# A minibinder for a Malvoideae pentatricopeptide repeat protein

The surface covered by the binder lies toward the C-terminal end of a pentatricopeptide repeat-containing protein from Malvoideae, and consists of several helices and a connecting loop. The target sequence may be just one domain of that protein.

Target sequence: MQKSRLEVDIISYSILIDGLCKAGNVEAGKELFHELSVSGLKPNVYTYSILINGFCREGLPDETYQLFRSMRDNDCLPNSCCYNATIRGFLRNSYTSKATQLLTEMVRAFLQIYQLPPYFWILSYDLMSQS

Starting binder, a helical design of 90 residues: MSNEELIIKIAEAIIRLMVAVEKREPKEEEEAVEELEELLIELLDRSLQQLLPIVKVMLHSDNPVVRKVAIKMLKKVKKKIIKEEEEEEQ

The predicted pose of the binder on its target:
């Protein structure tokens, strides 16, 4: 069976996953995320962040961390939103040690991902912060 | 103490600051800011290269107090870079 690959399908899955997670049905959201993944569609950073927030809301920090870890296996690099949501979830569930570990990993990932000389972006920061 | 151990202590201090702000405990918030600033200055003296990703992470924080510390540290980093460039020209 050949499925049509549409951006609408990814958006539709994301809306449904978000709705299920906000209704407290994170298990259904997780199943729908899996269905998206095996259907040949590729979850994006937004799709991951929806499920991460859902897991954190339901007090599932270990599953949140495992999902966060799987992002790289699926060619999806976590952004600041994913890190901050996961750290916030750890803090609200009293996982202070894991929050510290994840923040340290964020620091290391920023150094590795951004290959510009570290201080170049600092000298240009004022231009970016003027809005 | 190694630079890696210092980075872990900085992360712990950032987390402590976030907790103090969320619990609305201004005395503990002030103490956490002072500790974090001392640790950041110590790392600045040891390794600018390792400090910069931390400052960038703090600038992206959802916590406005963490961002304020980051901006203050960014000003110190700019001064250090400019001073080192002037020394190289001599």
């Amino acid at each position: 069976m050949q499925k049509s690959r549409l951006e609408v399908d990814i958006i539709s899955y994301s809306i449904l996953i978000d709705g299920l997670c906000k209704a407290g049905n994170v298990e259904a959201g997780k199943e729908l995320f899996h269905e998206l993944s095996v259907s040949g569609l590729k979850p994006n950073v937004y799709t991951y962040s929806i499920l991460i927030n859902g897991f954190c809301r339901e007090g599932l920090p270990d599953e949140t961390y495992q999902l966060f870890r799987s992002m790289r296996d699926n060619d999806c690099l976590p952004n600041s939103c994913c890190y901050n949501a996961t750290i916030r979830g750890f803090l609200r569930n009293s996982y202070t040690s894991k929050a510290t570990q994840l923040l340290t990993e964020m620091v290391r990932a920023f150094l590795q991902i951004y290959q510009l000389p570290p201080y170049f972006w600092i000298l240009s920061y004022d231009l970016m912060s003027q809005s | 103490m190694s630079n890696e151990e210092l980075i872990i202590k900085i992360a712990e201090a950032i987390i402590r600051l976030m907790v103090a702000v969320e619990k609305r405990e201004p005395k503990e918030e002030e103490e956490a800011v002072e500790e974090l600033e001392e640790l950041l200055i110590e790392l600045l003296d040891r390794s600018l290269q390792q400090l910069l990703p931390i400052v960038k992470v703090m600038l992206h924080s959802d916590n406005p107090v963490v961002r304020k510390v980051a901006i203050k540290m960014l000003k110190k980093v700019k001064k250090k870079i400019i001073k080192e460039e002037e020394e190289e020209e001599q």

All structures and effects on binding here come from computation, not experiment. Each candidate is built from the best design so far and compared with it, and substitutions always refer to the binder. The starting design has no reliably modelled position on the target.

## Helix 3 and its surroundings

As for P53→L, in helix 3, the binder ends up with worse predicted binding. Leucine generally suits a helix better than proline, but neither version docks convincingly, so contacts cannot explain the result.

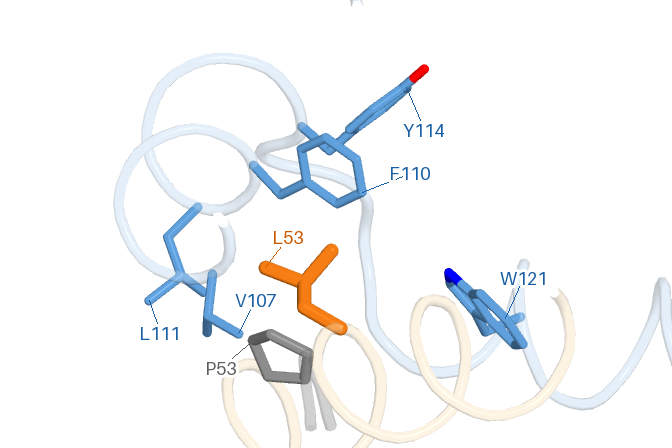
P53→L near target V107, F110, L111, Y114 and W121, with the old side chain gray, the new one orange and target residues blue. Each close-up shows one of several predicted models, with close polar atoms joined by dashes; the discussion ignores those that don't recur across predictions.

I54→T with K78→R leaves the modelled hold on the target looser. Helix 3 trades a hydrophobic side chain for a small polar one, while helix 4 keeps its positive charge. Placement remains uncertain, and the two effects cannot be separated.

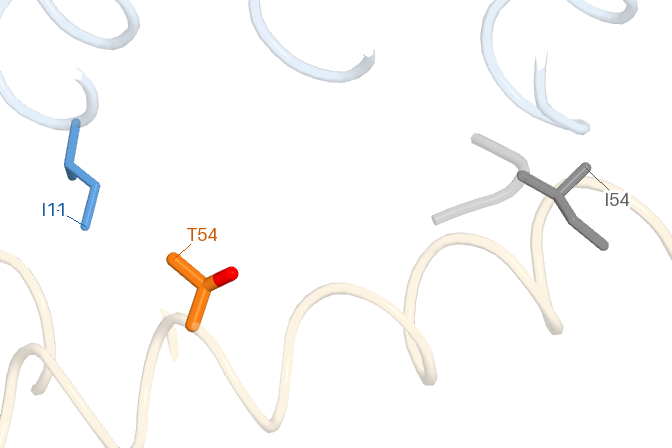
I54→T near target I11, with the old binder overlaid on the new pose.

Predicted binding with E4→F and L52→K worsens. The pair replaces an acid in helix 1 with an aromatic ring and adds a charge to helix 3, but there is no dependable interface to interpret.

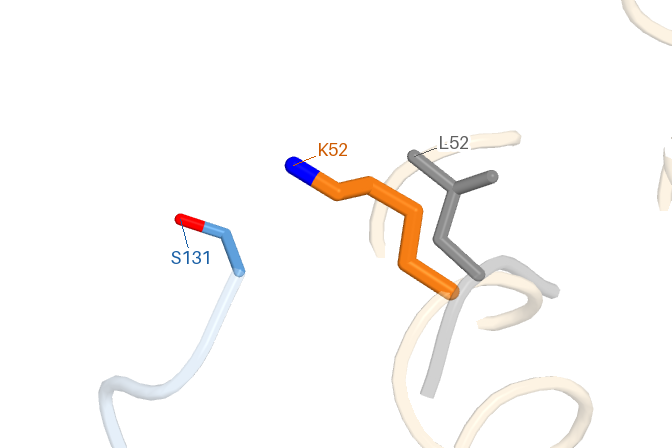
L52→K near target S131, with the old binder overlaid on the new pose.

With L59→I and D62→A, computed binding comes out weaker. Helix 3 gains a β-branched side chain and the following loop loses an acid. The binder still finds no clear place on the target.

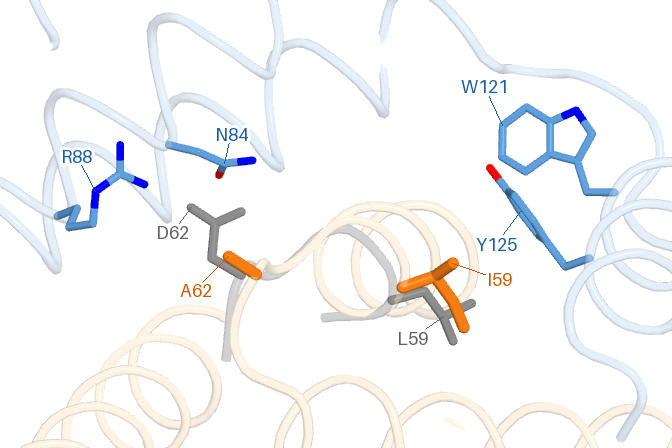
L59→I and D62→A near target N84, R88, W121 and Y125.

As for Q49→R with K56→M, both in helix 3, the binder is expected to bind worse. A positive charge appears at one position and disappears at the other, and the docking remains too uncertain to supply a reason.

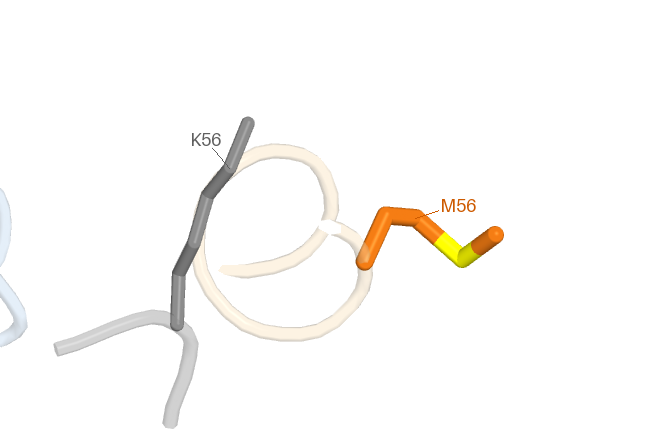
K56→M, with the old binder overlaid on the new pose and no target residue close enough to draw.

K56→M alone leaves the predicted hold tighter, and it is carried forward. The binder now settles on the target, with M56 grazing target F110. Methionine is long and flexible like lysine but uncharged, which probably suits this aromatic neighbourhood. The contrast with the preceding candidate shows that arginine at 49 is unfavourable in this background.

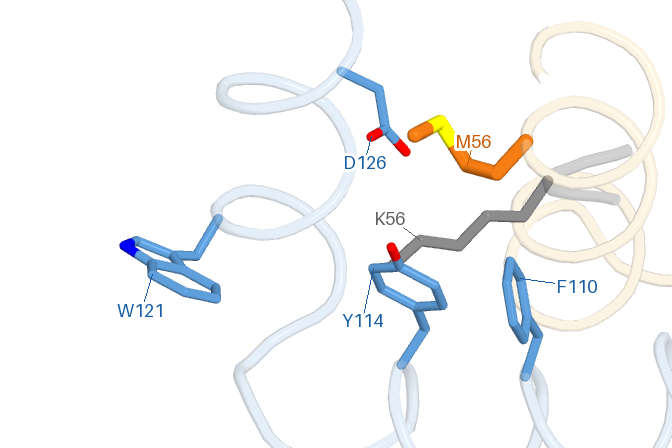
K56→M near target F110, Y114, W121 and D126.

## Helix 1 and the flanks of helices 3 and 4

Modelled binding with I8→A, I15→L and L52→H worsens sharply. Beforehand, binder I15 nestles among target L91, A99, T100 and L103, L52 rests against target I122, and I8 has no stable partner. Afterwards the binder has no reliable placement. Disturbing either hydrophobic contact could be responsible, since even leucine differs from isoleucine in shape.

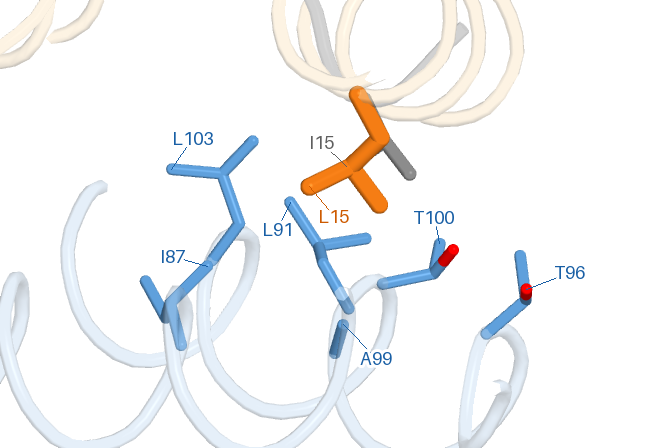
I15→L near target I87, L91, T96, A99, T100 and L103.

With Q49→R and K78→Q, predicted binding comes out much weaker. Binder Q49 only brushes target L111, and K78 in helix 4 has no lasting contact. Such sparse contacts do not explain why the docking becomes uncertain.

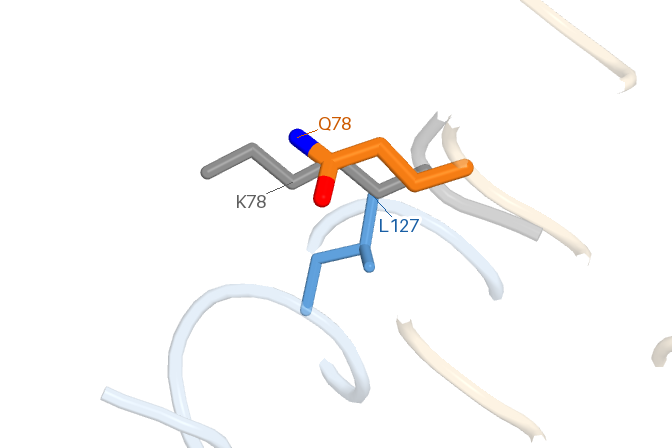
K78→Q near target L127, with the variant overlaid on the earlier design's pose.

As for I81→A, in helix 4, the binder ends up with about the same computed binding. Isoleucine just reaches target Y119, and alanine makes no steady contact, so the larger side chain seems to contribute little. The best design so far is unchanged.

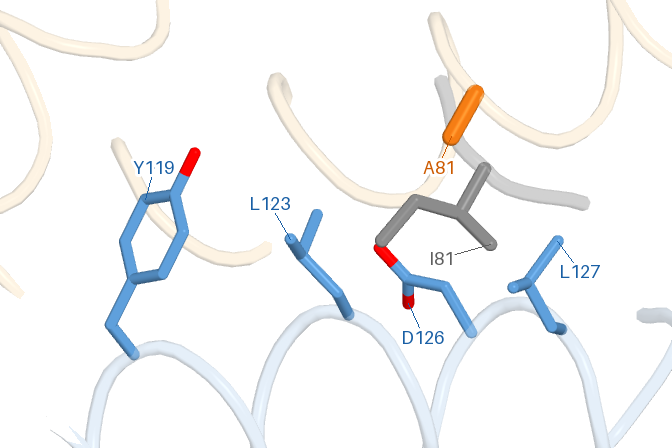
I81→A near target Y119, L123, D126 and L127.

E4→M with M18→F leaves the expected hold far looser. These helix 1 substitutions remove the salt bridge from E4 to target R108 and put a rigid ring where flexible M18 lies against target L91. Either might account for the loss of a well-defined binding position.

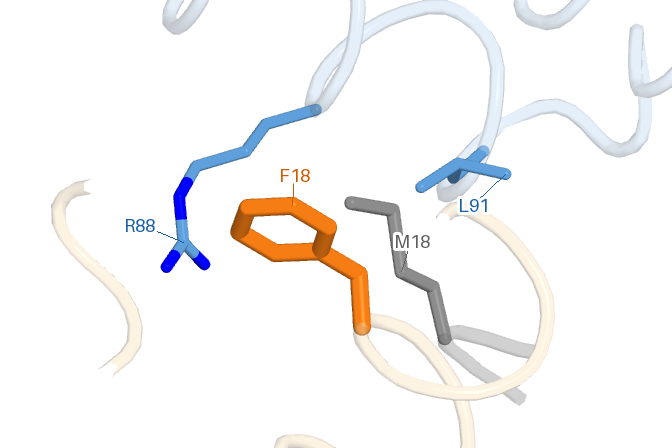
M18→F near target R88 and L91.

## Helix 3 and the target loop

Predicted binding with P53→V and I81→A improves, and both are kept. Valine covers target F110 and L111, as proline did, while A81 again gives up the light touch on target Y119. Binder Q49 gains a hydrogen bond to the backbone of target Y114.

Since I81→A alone makes little difference, valine is the likely source of the gain. It may preserve a compact hydrophobic contact while restoring the backbone NH that proline lacks. The earlier leucine result would fit a size limit, though it comes from an undocked background.

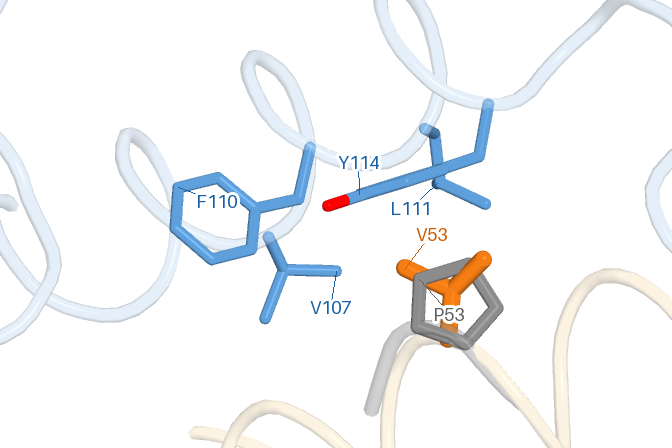
P53→V near target V107, F110, L111 and Y114.

With Q49→D and V53→M, modelled binding comes out much weaker, and the placement becomes unreliable. Binder Q49 had hydrogen-bonded to the backbone of target Y114 and leaned on target P118. Aspartate is shorter and has no side-chain donor, while methionine may crowd target F110 and L111 where valine fits. Neither explanation is tested separately.

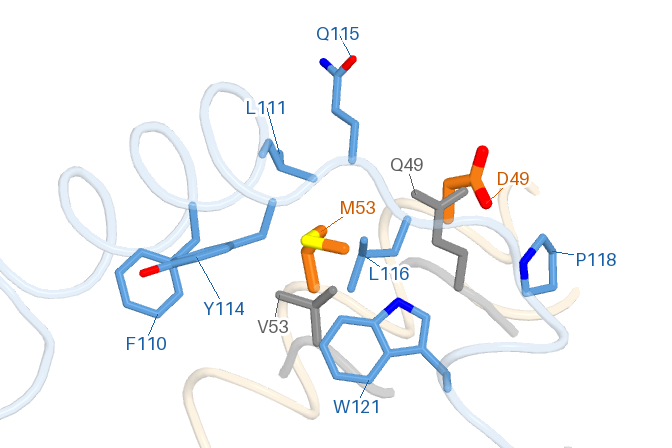
V53→M and Q49→D near target F110, L111, Y114, Q115, L116, P118 and W121.

As for I8→E with Q49→R, the binder is predicted to bind better, and both carry forward. In helix 1, I8 only skims target T104 and R108, whereas E8 forms a salt bridge with R108. Binder R49 hydrogen-bonds to the backbone of target L111 as well as Y114, and lies along Q115 in place of P118. Binder I15 also picks up a contact with target L91.

Arginine's reach and multiple donors plausibly suit these backbone groups. However, both earlier candidates containing R49 fare worse, so any benefit may depend on E8 or on the intervening substitutions.

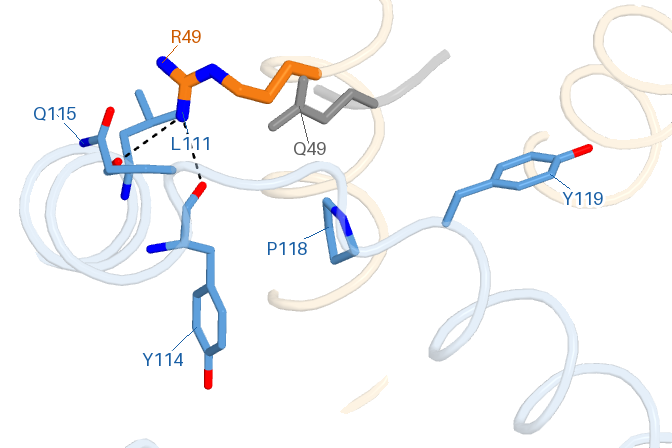
Q49→R near target L111, Y114, Q115, P118 and Y119.

## The helix 1 patch and the edges of the interface

I15→S, E22→Q and D62→E together leave the computed hold far looser, with no trustworthy docking. Serine removes most of the side chain that fills the target patch of L91, A99, T100 and L103. Binder E22 had only marginal contact with target L91 and R92, while D62 formed a salt bridge with target R88 that a longer acid might not reproduce. The loss cannot be assigned to one substitution.

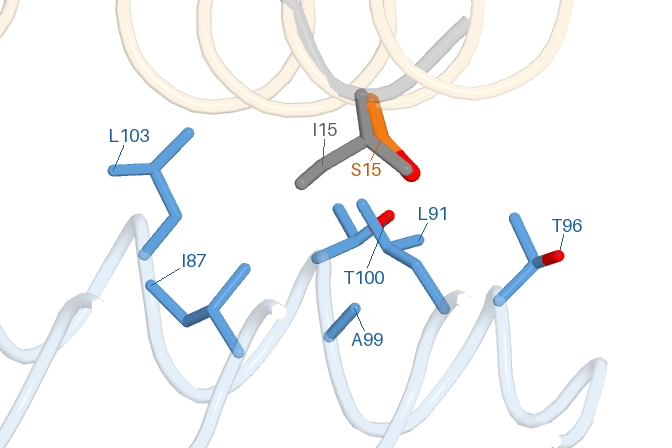
I15→S near target I87, L91, T96, A99, T100 and L103, with the variant overlaid on the earlier design's pose.

Expected binding with E37→I and H60→E worsens greatly. Binder E37, in helix 2, has no consistent target contact. H60, in helix 3, sits against target S80 and hydrogen-bonds through its backbone to N84. The candidate no longer docks clearly, and these contacts do not reveal why.

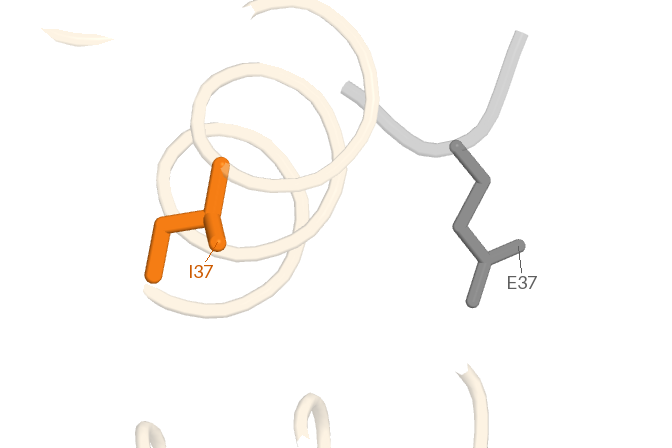
E37→I, with the variant overlaid on the earlier design's pose and no target residue close enough to draw.

With L52→S, H60→E and E85→L, predicted binding comes out stronger, and all three are retained. L52 had lightly touched target Y119, whereas the smaller S52 fits against P118 and I122. In helix 4, L85 meets target Y119, where glutamate had no steady partner. Binder L48 gains contacts with target P117 and Y119, and R49 with target L116.

Less bulk at 52 and a hydrophobic group at 85 may let this edge close up, though neither is isolated. E60 keeps the same contacts as histidine, which suggests that E37→I or the particular combination caused the preceding candidate's drop.

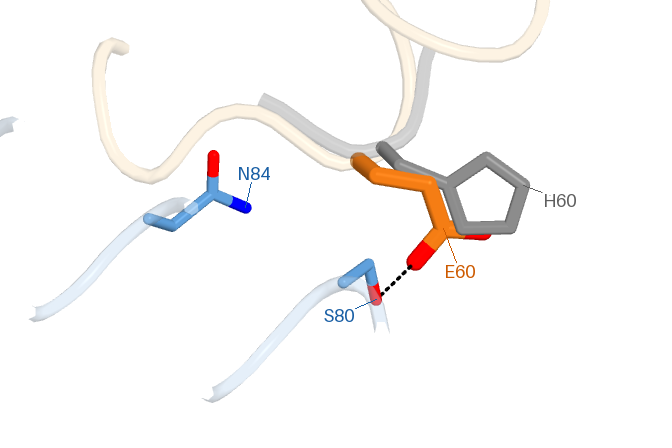
H60→E near target S80 and N84.

As for I15→S with E60→H, the binder ends up with far worse modelled binding. S15 hydrogen-bonds to target T100 but gives up isoleucine's packing against L91, A99, T100 and L103. Binder L48 also loses target P117 and Y119. H60 preserves the contacts with target S80 and N84, so serine is the likelier cause: one hydrogen bond probably cannot replace a filled hydrophobic patch.

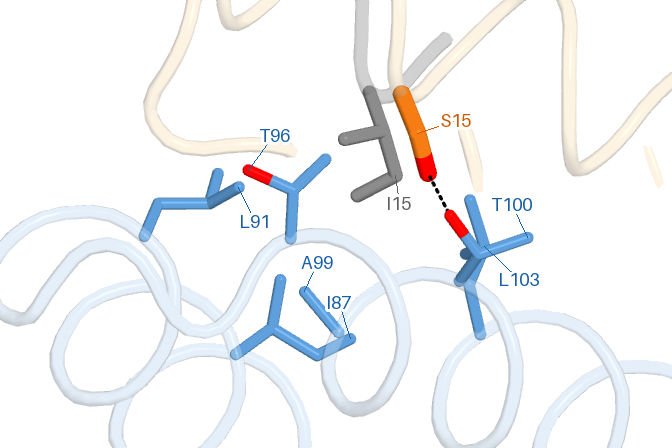
I15→S near target I87, L91, T96, A99, T100 and L103.

## The whole interface

The best design overall carries I8→E, Q49→R, L52→S, P53→V, K56→M, H60→E, I81→A and E85→L. It is predicted to bind far better than the starting design, and its interface is modelled with confidence.

Final binder: MSNEELIEKIAEAIIRLMVAVEKREPKEEEEAVEELEELLIELLDRSLRQLSVIVMVMLESDNPVVRKVAIKMLKKVKKKAIKELEEEEQ

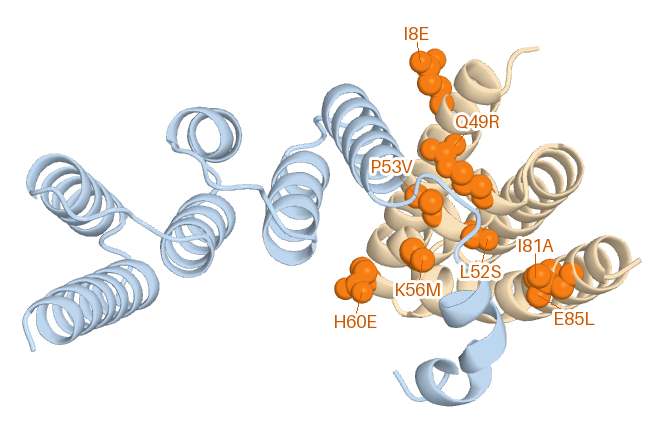
The final complex, with the target pale blue, the binder pale orange and side chains that differ from the start as orange spheres.

The predictions favor a hydrophobic centre supplied by helices 1 and 3. Binder I15 and M18 cover the patch around target L91, while compact V53, together with I54 and V57, covers the region of target V107, F110 and L111. Uncharged M56, the only substitution that improves predicted binding on its own, ends up against target Y114, P118 and W121. Around target Y119 and I122, the favored arrangement combines small side chains at binder 52 and 81 with leucines at 48 and 85.

At the edges, the models favor acids at binder 8 and 62, facing target R108 and R88, and a long hydrogen-bond donor at 49 for the target loop's backbone. Arginine serves there only in the later background. Position 60 makes the same contacts with either histidine or glutamate.

The predictions argue against lysine at 56 and, more tentatively, against serine at 15, side chains larger than valine at 53, a ring at 18 and an acid at 49. Most of that evidence comes from combined substitutions, so these warnings may not hold in every background.